Target, the alphaproteobacterial tRNA (adenosine(37)-N6)-threonylcarbamoyltransferase complex dimerization subunit type 1, TsaB: MNIIALDTVAGASSVAVFSGGKKVYNYRKVLDRGHAEVLIPMMKEAISSVSFEFLDLELIAVTVGPGSFTGIRVGLATARSLSVAAKVPVIGVTSFEAVAASITEKEWAGVPVLIALETRRDDFYLQMFNEARARLGEPKAVGSLDIVSYVSDQLGLQTDILVAGDGAERAVSEIGGRSERFKCRLAASLAGPDAIQVAEIAQESHLSGYACLPAEPFYLRAPHVQVPIKSG

Starting nanobody binder, numbered sequentially: QVQLVESGGGVVQPGRSLRLSCAASGFISNAISMGWYRQAPGKQRELVASILIIFDLTNYADSVKGRFTISRDNSKNTMYLQMNSLKPEDTAVYYCATLVVDEYGEQDYWGQGTQVTVSS

A model of the two together, with the target as the first chain:
Amino acid sequence: MNIIALDTVAGASSVAVFSGGKKVYNYRKVLDRGHAEVLIPMMKEAISSVSFEFLDLELIAVTVGPGSFTGIRVGLATARSLSVAAKVPVIGVTSFEAVAASITEKEWAGVPVLIALETRRDDFYLQMFNEARARLGEPKAVGSLDIVSYVSDQLGLQTDILVAGDGAERAVSEIGGRSERFKCRLAASLAGPDAIQVAEIAQESHLSGYACLPAEPFYLRAPHVQVPIKSG
Amino acid sequence: QVQLVESGGGVVQPGRSLRLSCAASGFISNAISMGWYRQAPGKQRELVASILIIFDLTNYADSVKGRFTISRDNSKNTMYLQMNSLKPEDTAVYYCATLVVDEYGEQDYWGQGTQVTVSS
Repeated sequence: MNIIALDTVAGASSVAVFSGGKKVYNYRKVLDRGHAEVLIPMMKEAISSVSFEFLDLELIAVTVGPGSFTGIRVGLATARSLSVAAKVPVIGVTSFEAVAASITEKEWAGVPVLIALETRRDDFYLQMFNEARARLGEPKAVGSLDIVSYVSDQLGLQTDILVAGDGAERAVSEIGGRSERFKCRLAASLAGPDAIQVAEIAQESHLSGYACLPAEPFYLRAPHVQVPIKSG
Repeated sequence: QVQLVESGGGVVQPGRSLRLSCAASGFISNAISMGWYRQAPGKQRELVASILIIFDLTNYADSVKGRFTISRDNSKNTMYLQMNSLKPEDTAVYYCATLVVDEYGEQDYWGQGTQVTVSS
């Protein structure tokens, strides 16, 4: 498929372009803020760097969260606006699935996986996946005091866990400091979501006929008491 | 903040040409699209021509295809509408507009408009 994918929900802005089901461009820029100012120029550079015509675009993919409220809004607004202009569908991908997809079969090694993402607070966004790459339990914002109980609730007798995501090192430290039960390994990549995996997941979901996530924000915390009414 | 200022409107005879300009001030590096719209008396505003920035893709209303050409000069932050073979039906107020994404989401910015009158 011909796909443009974007991610802006955490400490980076990234773009990926797939043509004929194959990655033909990707770029990731680490930044603390200013995602809105760099995203469109990054997408334009991506398109100009490849033989990819607008009429060939079939799918837009975007990370929907969890992550920064501002970052989620930038990515979604860009993806939705491009979708309207291009008359092309947009698929949402969670930060958890994007990070989980970066883990190879060899690295997963038949153990449960914990995806731990930073929140700009002392807690984590957490989601576990089982040995078969399926979600295990619900995604949740979890304080460091509760991380062991979250992990324990998802596991039977298993003690080996692979940990990934931009909060992985801190998560392993917090688990180890509170329990001797678990043997945690760190994934080779400790990055947050990347547009490469966002594109991969969107393509797989579209081709398999799985229900795609809408391009709507996925929050694990209430962003505000009231959402502004859209006028246009 | 983005401000858009149109110029180049006027009164012309049928079959003549005009070139509209839209100068943008402010930060527009995050613009998704830019375009020209028009509104004739008693009618709804309609799209005339647009550019999708990521692809440099132009789009035209059927009524102006082959006669009008949208372009832009990035070094001057200026968009143009070359209007050839003008007809009385092209009489309208012409607006430039841009869709920008910022920290608050999608933001539409519009110019104040410039009058184009095609009459003998």

All structures and binding outcomes here are computed predictions, not measurements.

## Mutant 1

Problem: Would the binder's Ile53Asp mutant be preferred over the starting design for engaging the target?

Solution: No, the starting design is predicted to bind better and remains the working design. Neither is placed reliably on the target, so contacts cannot explain this CDR2 swap.

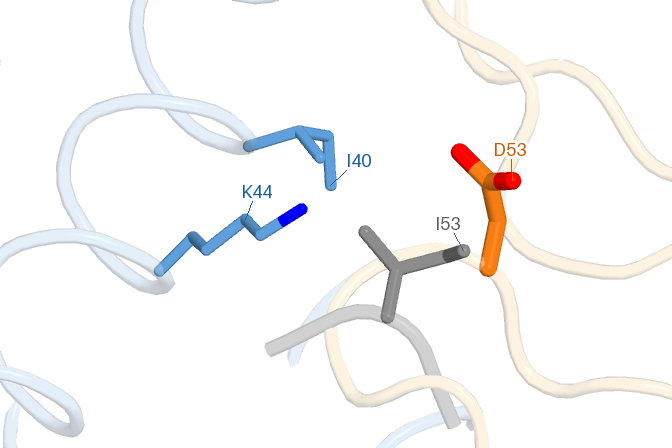
Ile53Asp, with the old side chain gray, the new one orange, and target Ile40 and Lys44 blue. These views use one predicted model apiece and draw its polar contacts as dashes; the text follows the consensus of the predictions, so the two can differ.

## Mutant 2

Problem: What does Glu106Gln do to the binder's affinity?

Solution: It lowers predicted affinity. CDR3 loses a negative charge, but the binding geometry is too uncertain to show why that matters.

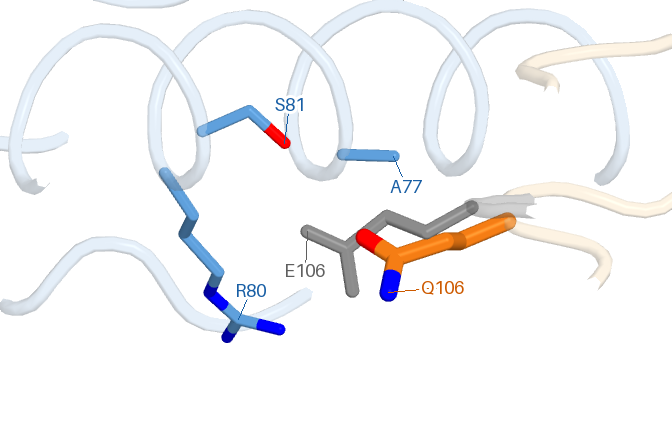
Glu106Gln with target Ala77, Arg80 and Ser81.

## Mutant 3

Problem: Does Phe27Asn + Asn30Thr + Ile54Glu + Glu106Asn give better affinity than the working design has?

Solution: No, modelled affinity is poorer. These swaps span all three CDRs, and without a dependable structure or separate tests, none can be singled out.

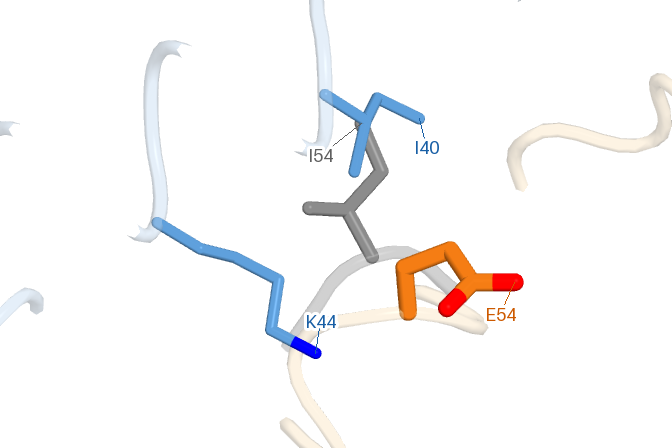
Ile54Glu with target Ile40 and Lys44, the old binder overlaid on the new pose.

## Mutant 4

Problem: Is Phe55Tyr expected to increase affinity?

Solution: No, a decrease is expected. A CDR2 ring gains a hydroxyl, but its surroundings are uncertain, leaving the cause open.

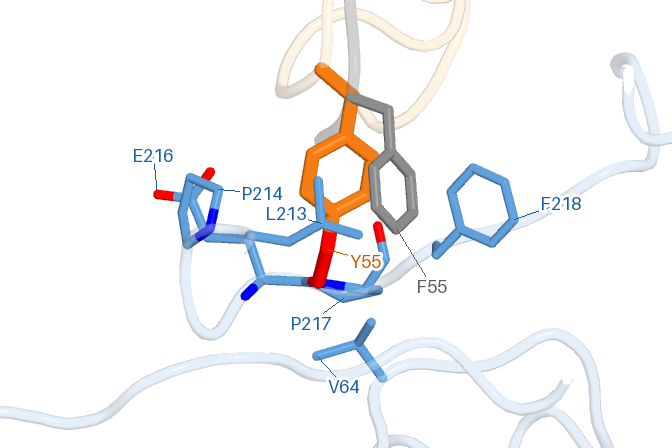
Phe55Tyr with target residues including Val64, Pro214 and Phe218, the old binder overlaid on the new pose.

## Mutant 5

Problem: Ile32Tyr + Val101Leu: keep or toss, binding-wise?

Solution: Toss; predicted binding worsens. Side chains grow in both CDR1 and CDR3, and no trustworthy contacts separate their effects.

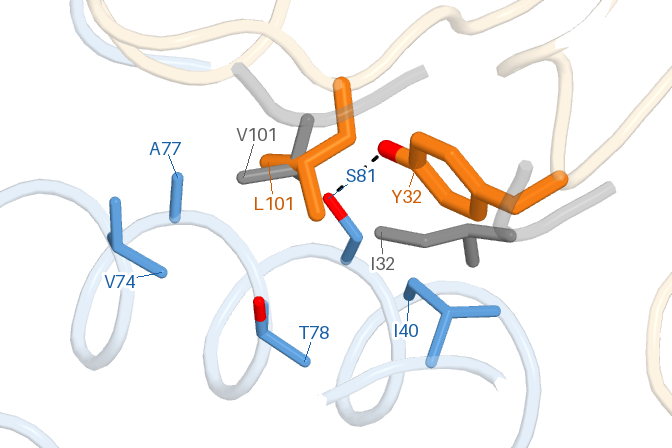
Ile32Tyr + Val101Leu with target Ile40, Val74, Ala77, Thr78 and Ser81.

## Mutant 6

Problem: Could you please tell me whether Leu57Val improves affinity?

Solution: Yes, predicted affinity improves greatly, making this the working design. The binder now has a well-defined placement, with CDR2's Val57 against target Phe54, Leu55 and Ala85. The shorter, beta-branched valine may fit this hydrophobic patch where leucine cannot.

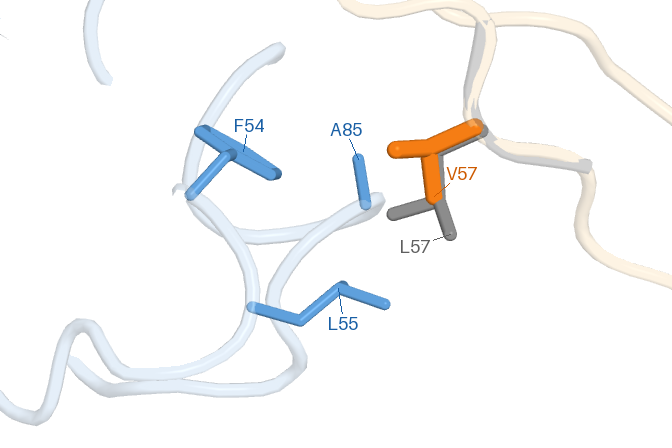
Leu57Val with target Phe54, Leu55 and Ala85, the old binder overlaid on the new pose.

## Mutant 7

Problem: Would Leu52Val be preferred over the working design?

Solution: No, the working design is predicted to bind far better. Its CDR2 Leu52 nestles among target Phe54, Ser81, Leu82 and Ala85, whereas the mutant has no reliable placement. Valine is probably too short to fill this largely nonpolar site.

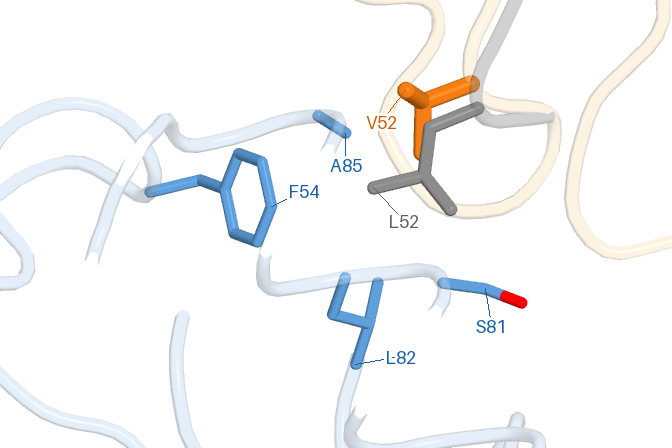
Leu52Val with target Phe54, Ser81, Leu82 and Ala85.

## Mutant 8

Problem: What does Val101Leu alone do to affinity?

Solution: It raises predicted affinity and joins the working design. This CDR3 residue trades contact with target Ala36 and Val74 for Ile40. Binder Asn30 also gains a hydrogen bond to the target's Ala36 backbone, and binder Ile32 meets target Ser81. Leucine's longer reach may help seat CDR1. Mutant 5 contains the same swap, so a losing combination need not condemn each member.

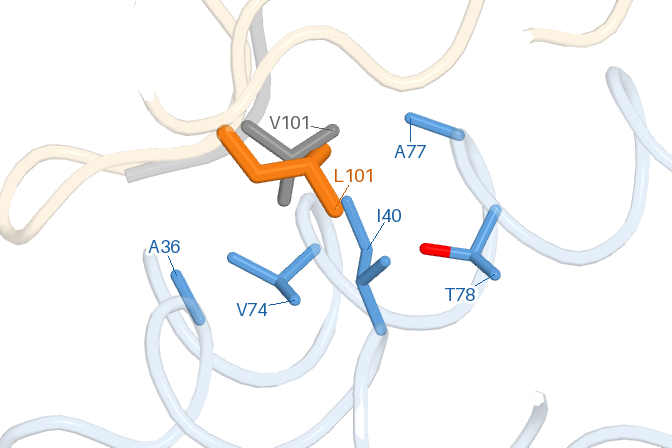
Val101Leu with target Ala36, Ile40, Val74, Ala77 and Thr78.

## Mutant 9

Problem: Does Ile32Leu + Ile54Val give better affinity than the working design has?

Solution: Yes, computed affinity is better, and both swaps carry forward. In CDR1, Leu32 keeps target Ile40 and Ser81 and adds Thr78. In CDR2, Val54 keeps target Ile40 and Lys44 but loses Met43. Leucine may fit more snugly between the target's helices, though neither swap is tested alone.

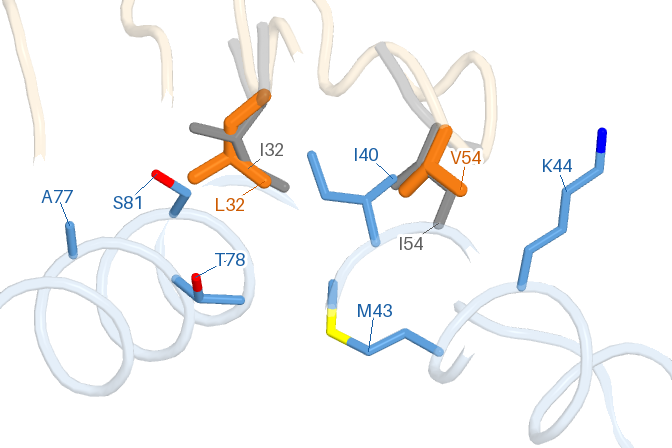
Ile32Leu + Ile54Val with target Ile40, Met43, Lys44, Ala77, Thr78 and Ser81.

## Mutant 10

Problem: Is Ile53Val + Asp102Thr expected to increase affinity?

Solution: No, little change is expected, and the working design stays. CDR2 position 53 has no lasting target contact either way, while CDR3 position 102 only grazes target Ala36 and Val74 before and after. Binder Val57 loses contact with target Leu55 at no evident net cost.

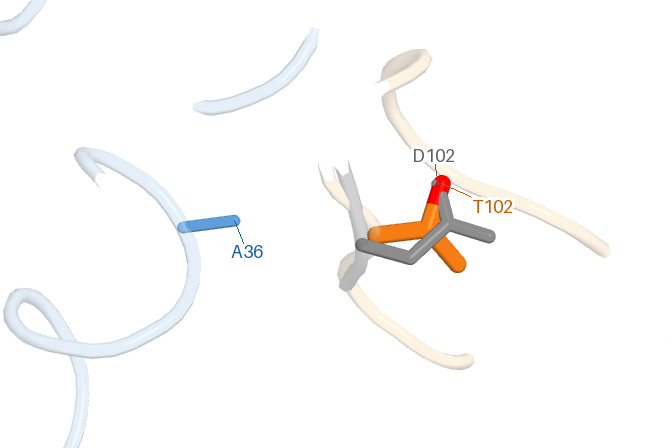
Asp102Thr with target Ala36.

## Mutant 11

Problem: Ser29Pro + Ala31Pro + Asp102Thr + Asp108Thr: keep or toss?

Solution: Keep; predicted binding improves, and all four enter the working design. Contacts do not explain the gain. Before and after, binder positions 29 and 108 lack stable target partners, 31 brushes target Ile40, and 102 brushes target Ala36 and Val74. Prolines might stiffen CDR1, or shedding negative charge might suit CDR3, but no single swap earns the credit.

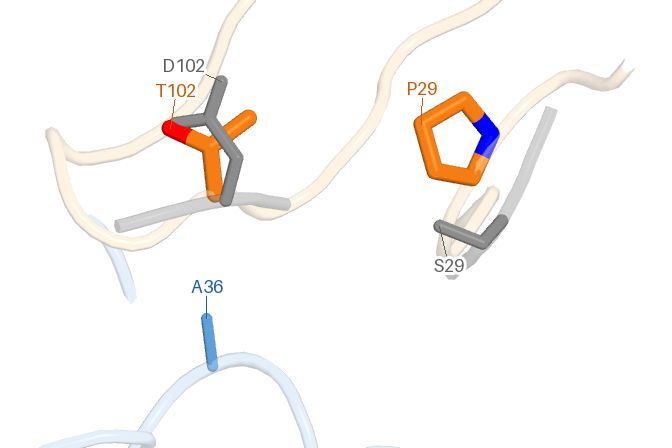
Ser29Pro + Asp102Thr with target Ala36.

## Mutant 12

Problem: Would you kindly say whether Pro31Val + Ser33Thr + Thr58Pro + Gln107Glu improves affinity?

Solution: No, modelled affinity is steady, so none is adopted. CDR1 positions 31 and 33 still skim target Ile40 and Ser81, respectively, while 58 in CDR2 and 107 in CDR3 remain unengaged. Binder Asn30 loses its hydrogen bond to target Ala36, but the binder's framework Lys65 no longer sits close to target Lys87. The lost bond and the relieved repulsion may cancel.

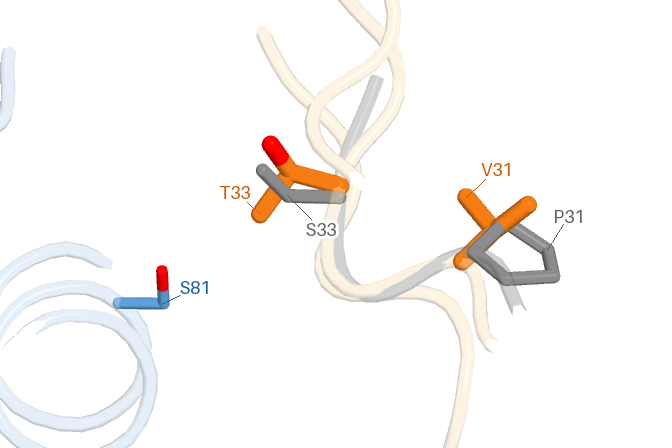
Pro31Val + Ser33Thr with target Ser81.

## Mutant 13

Problem: Would Leu52Lys + Thr102Val be preferred over the working design?

Solution: No, the working design is predicted to bind far better. The mutant cannot be positioned with confidence. Binder Leu52 normally rests against target Phe54, Ser81, Leu82 and Ala85, whereas binder Thr102 is peripheral. Putting a charge in that greasy site is the likelier cause, though the swaps are not separated.

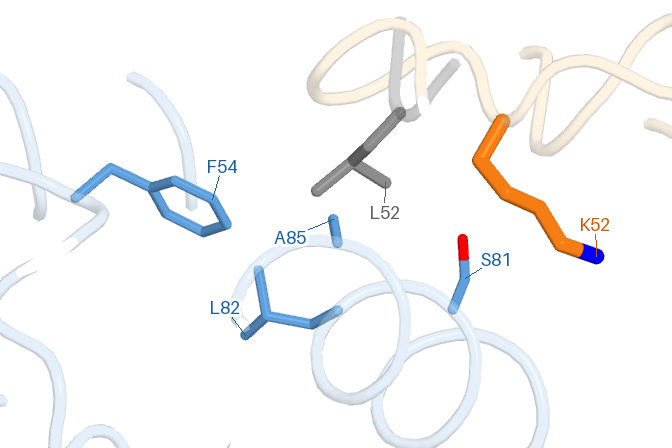
Leu52Lys with target Phe54, Ser81, Leu82 and Ala85.

## Mutant 14

Problem: What does Leu32Asn do to affinity?

Solution: It lowers predicted affinity and is dropped. This CDR1 residue exchanges packing against target Ile40, Thr78 and Ser81 for a hydrogen bond to Ser81. Binder Leu101, which in the working design now also reaches target Ala36 and Val74, loses Val74. The polar bond apparently cannot repay the lost hydrophobic contact.

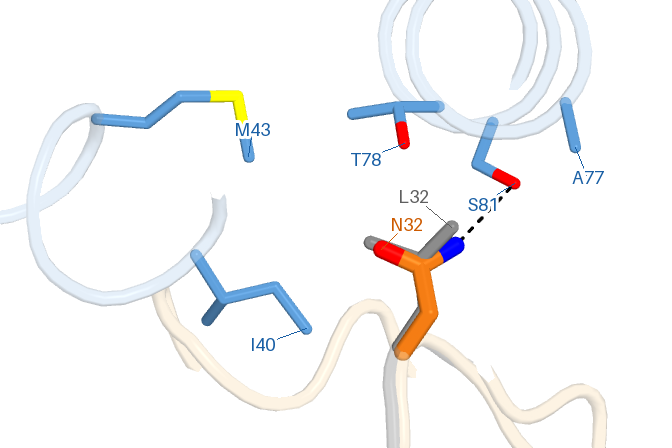
Leu32Asn with target Ile40, Met43, Ala77, Thr78 and Ser81.

## Mutant 15

Problem: Does Leu32Phe give better affinity than the working design has?

Solution: No, computed affinity is much poorer. The ring retains leucine's partners and adds target Met43, but binder Asn30 loses its hydrogen bond, and binder Leu101 loses target Ala36 and Val74. The extra bulk probably pushes neighboring binder residues off the target.

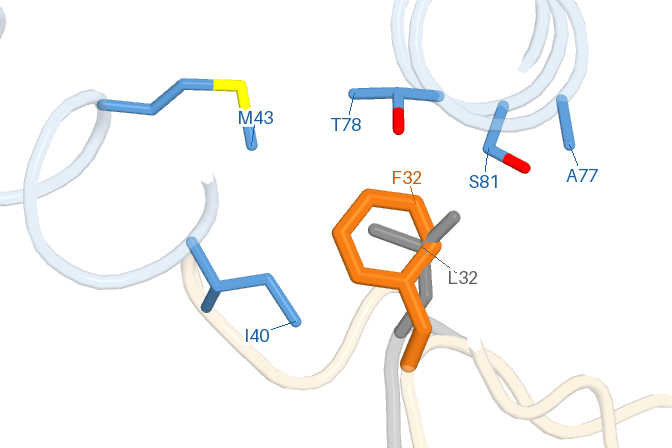
Leu32Phe with target Ile40, Met43, Ala77, Thr78 and Ser81.

## Mutant 16

Problem: Is Ile53Val alone expected to increase affinity?

Solution: No meaningful change is expected, so Ile53 stays. Neither side chain consistently reaches the target from this CDR2 position, which may be why trimming a carbon matters little.

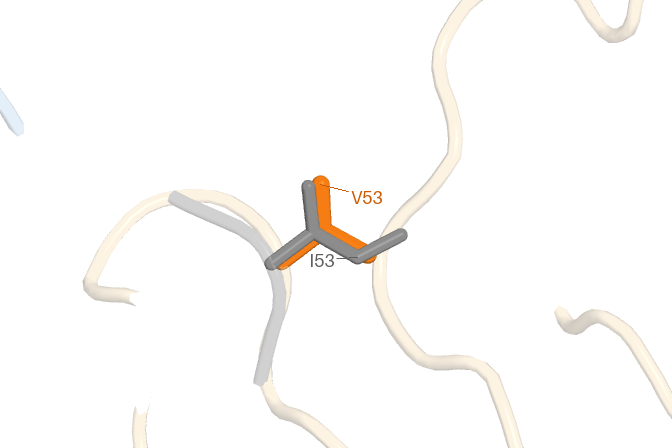
Ile53Val, with no target residue near enough to draw.

## Mutant 17

Problem: Met34Ser + Ile53Val + Thr58Pro + Glu106Asp: keep or toss?

Solution: Either; predicted binding is about the same, and the working design stands. Binder positions 34 (CDR1), 53 and 58 (CDR2) have no persistent target contacts before or after. In CDR3, Asp106 preserves glutamate's salt bridge and backbone hydrogen bond with target Arg73 and its contact with Ala77. It loses packing against Arg73, while binder Leu32 gains target Ala77. Retaining the negative charge may be what matters.

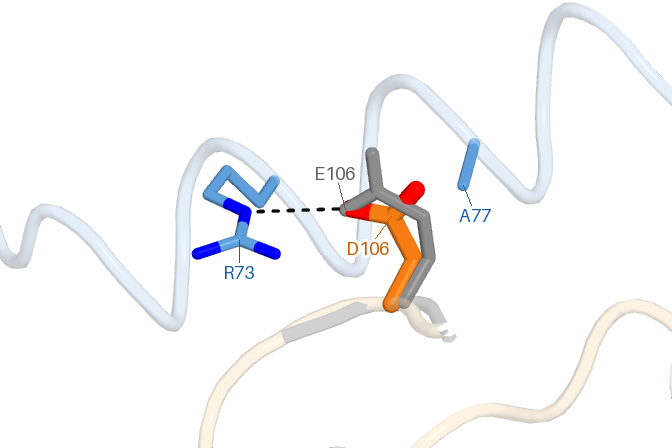
Glu106Asp with target Arg73 and Ala77.

## What this target wants

The best design overall is mutant 11, predicted to bind far better than the start through a confidently modelled interface. It carries Ser29Pro + Ala31Pro + Ile32Leu + Ile54Val + Leu57Val + Val101Leu + Asp102Thr + Asp108Thr.

Final sequence: QVQLVESGGGVVQPGRSLRLSCAASGFIPNPLSMGWYRQAPGKQRELVASILIVFDVTNYADSVKGRFTISRDNSKNTMYLQMNSLKPEDTAVYYCATLVLTEYGEQTYWGQGTQVTVSS

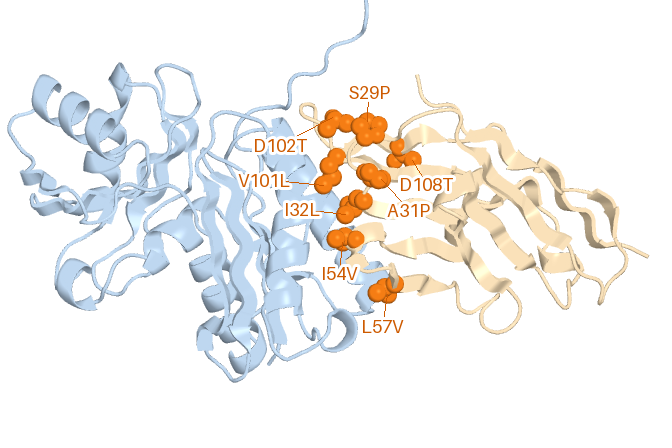
The final complex, with the target pale blue, the binder pale orange and side chains that differ from the start as orange spheres.

The predictions favor closely sized hydrophobic side chains against the target's helices. In CDR2, Leu52 and Val57 cover the patch around target Phe54 and Ala85, while binder Val54 and Phe55 line the target's stretch from Ile40 to Ile47. Binder Leu32 meets target Ile40, Thr78 and Ser81, and binder Leu101 meets target Ala36, Ile40 and Val74. Size preferences are local: replacing leucine with valine greatly helps predicted binding at binder position 57 and greatly harms it at 52.

The favored design also pairs binder Asn30 with the target's Ala36 backbone, and an acidic binder residue at 106 with target Arg73. Its CDR1 prolines and new CDR3 threonines are supported only as a group.

In the binder, the predictions argue against a shorter or charged residue at 52 and a polar or aromatic one at 32. They also disfavor Asp53, Tyr55 and Gln106, though only the uncertainly placed starting design provides that evidence.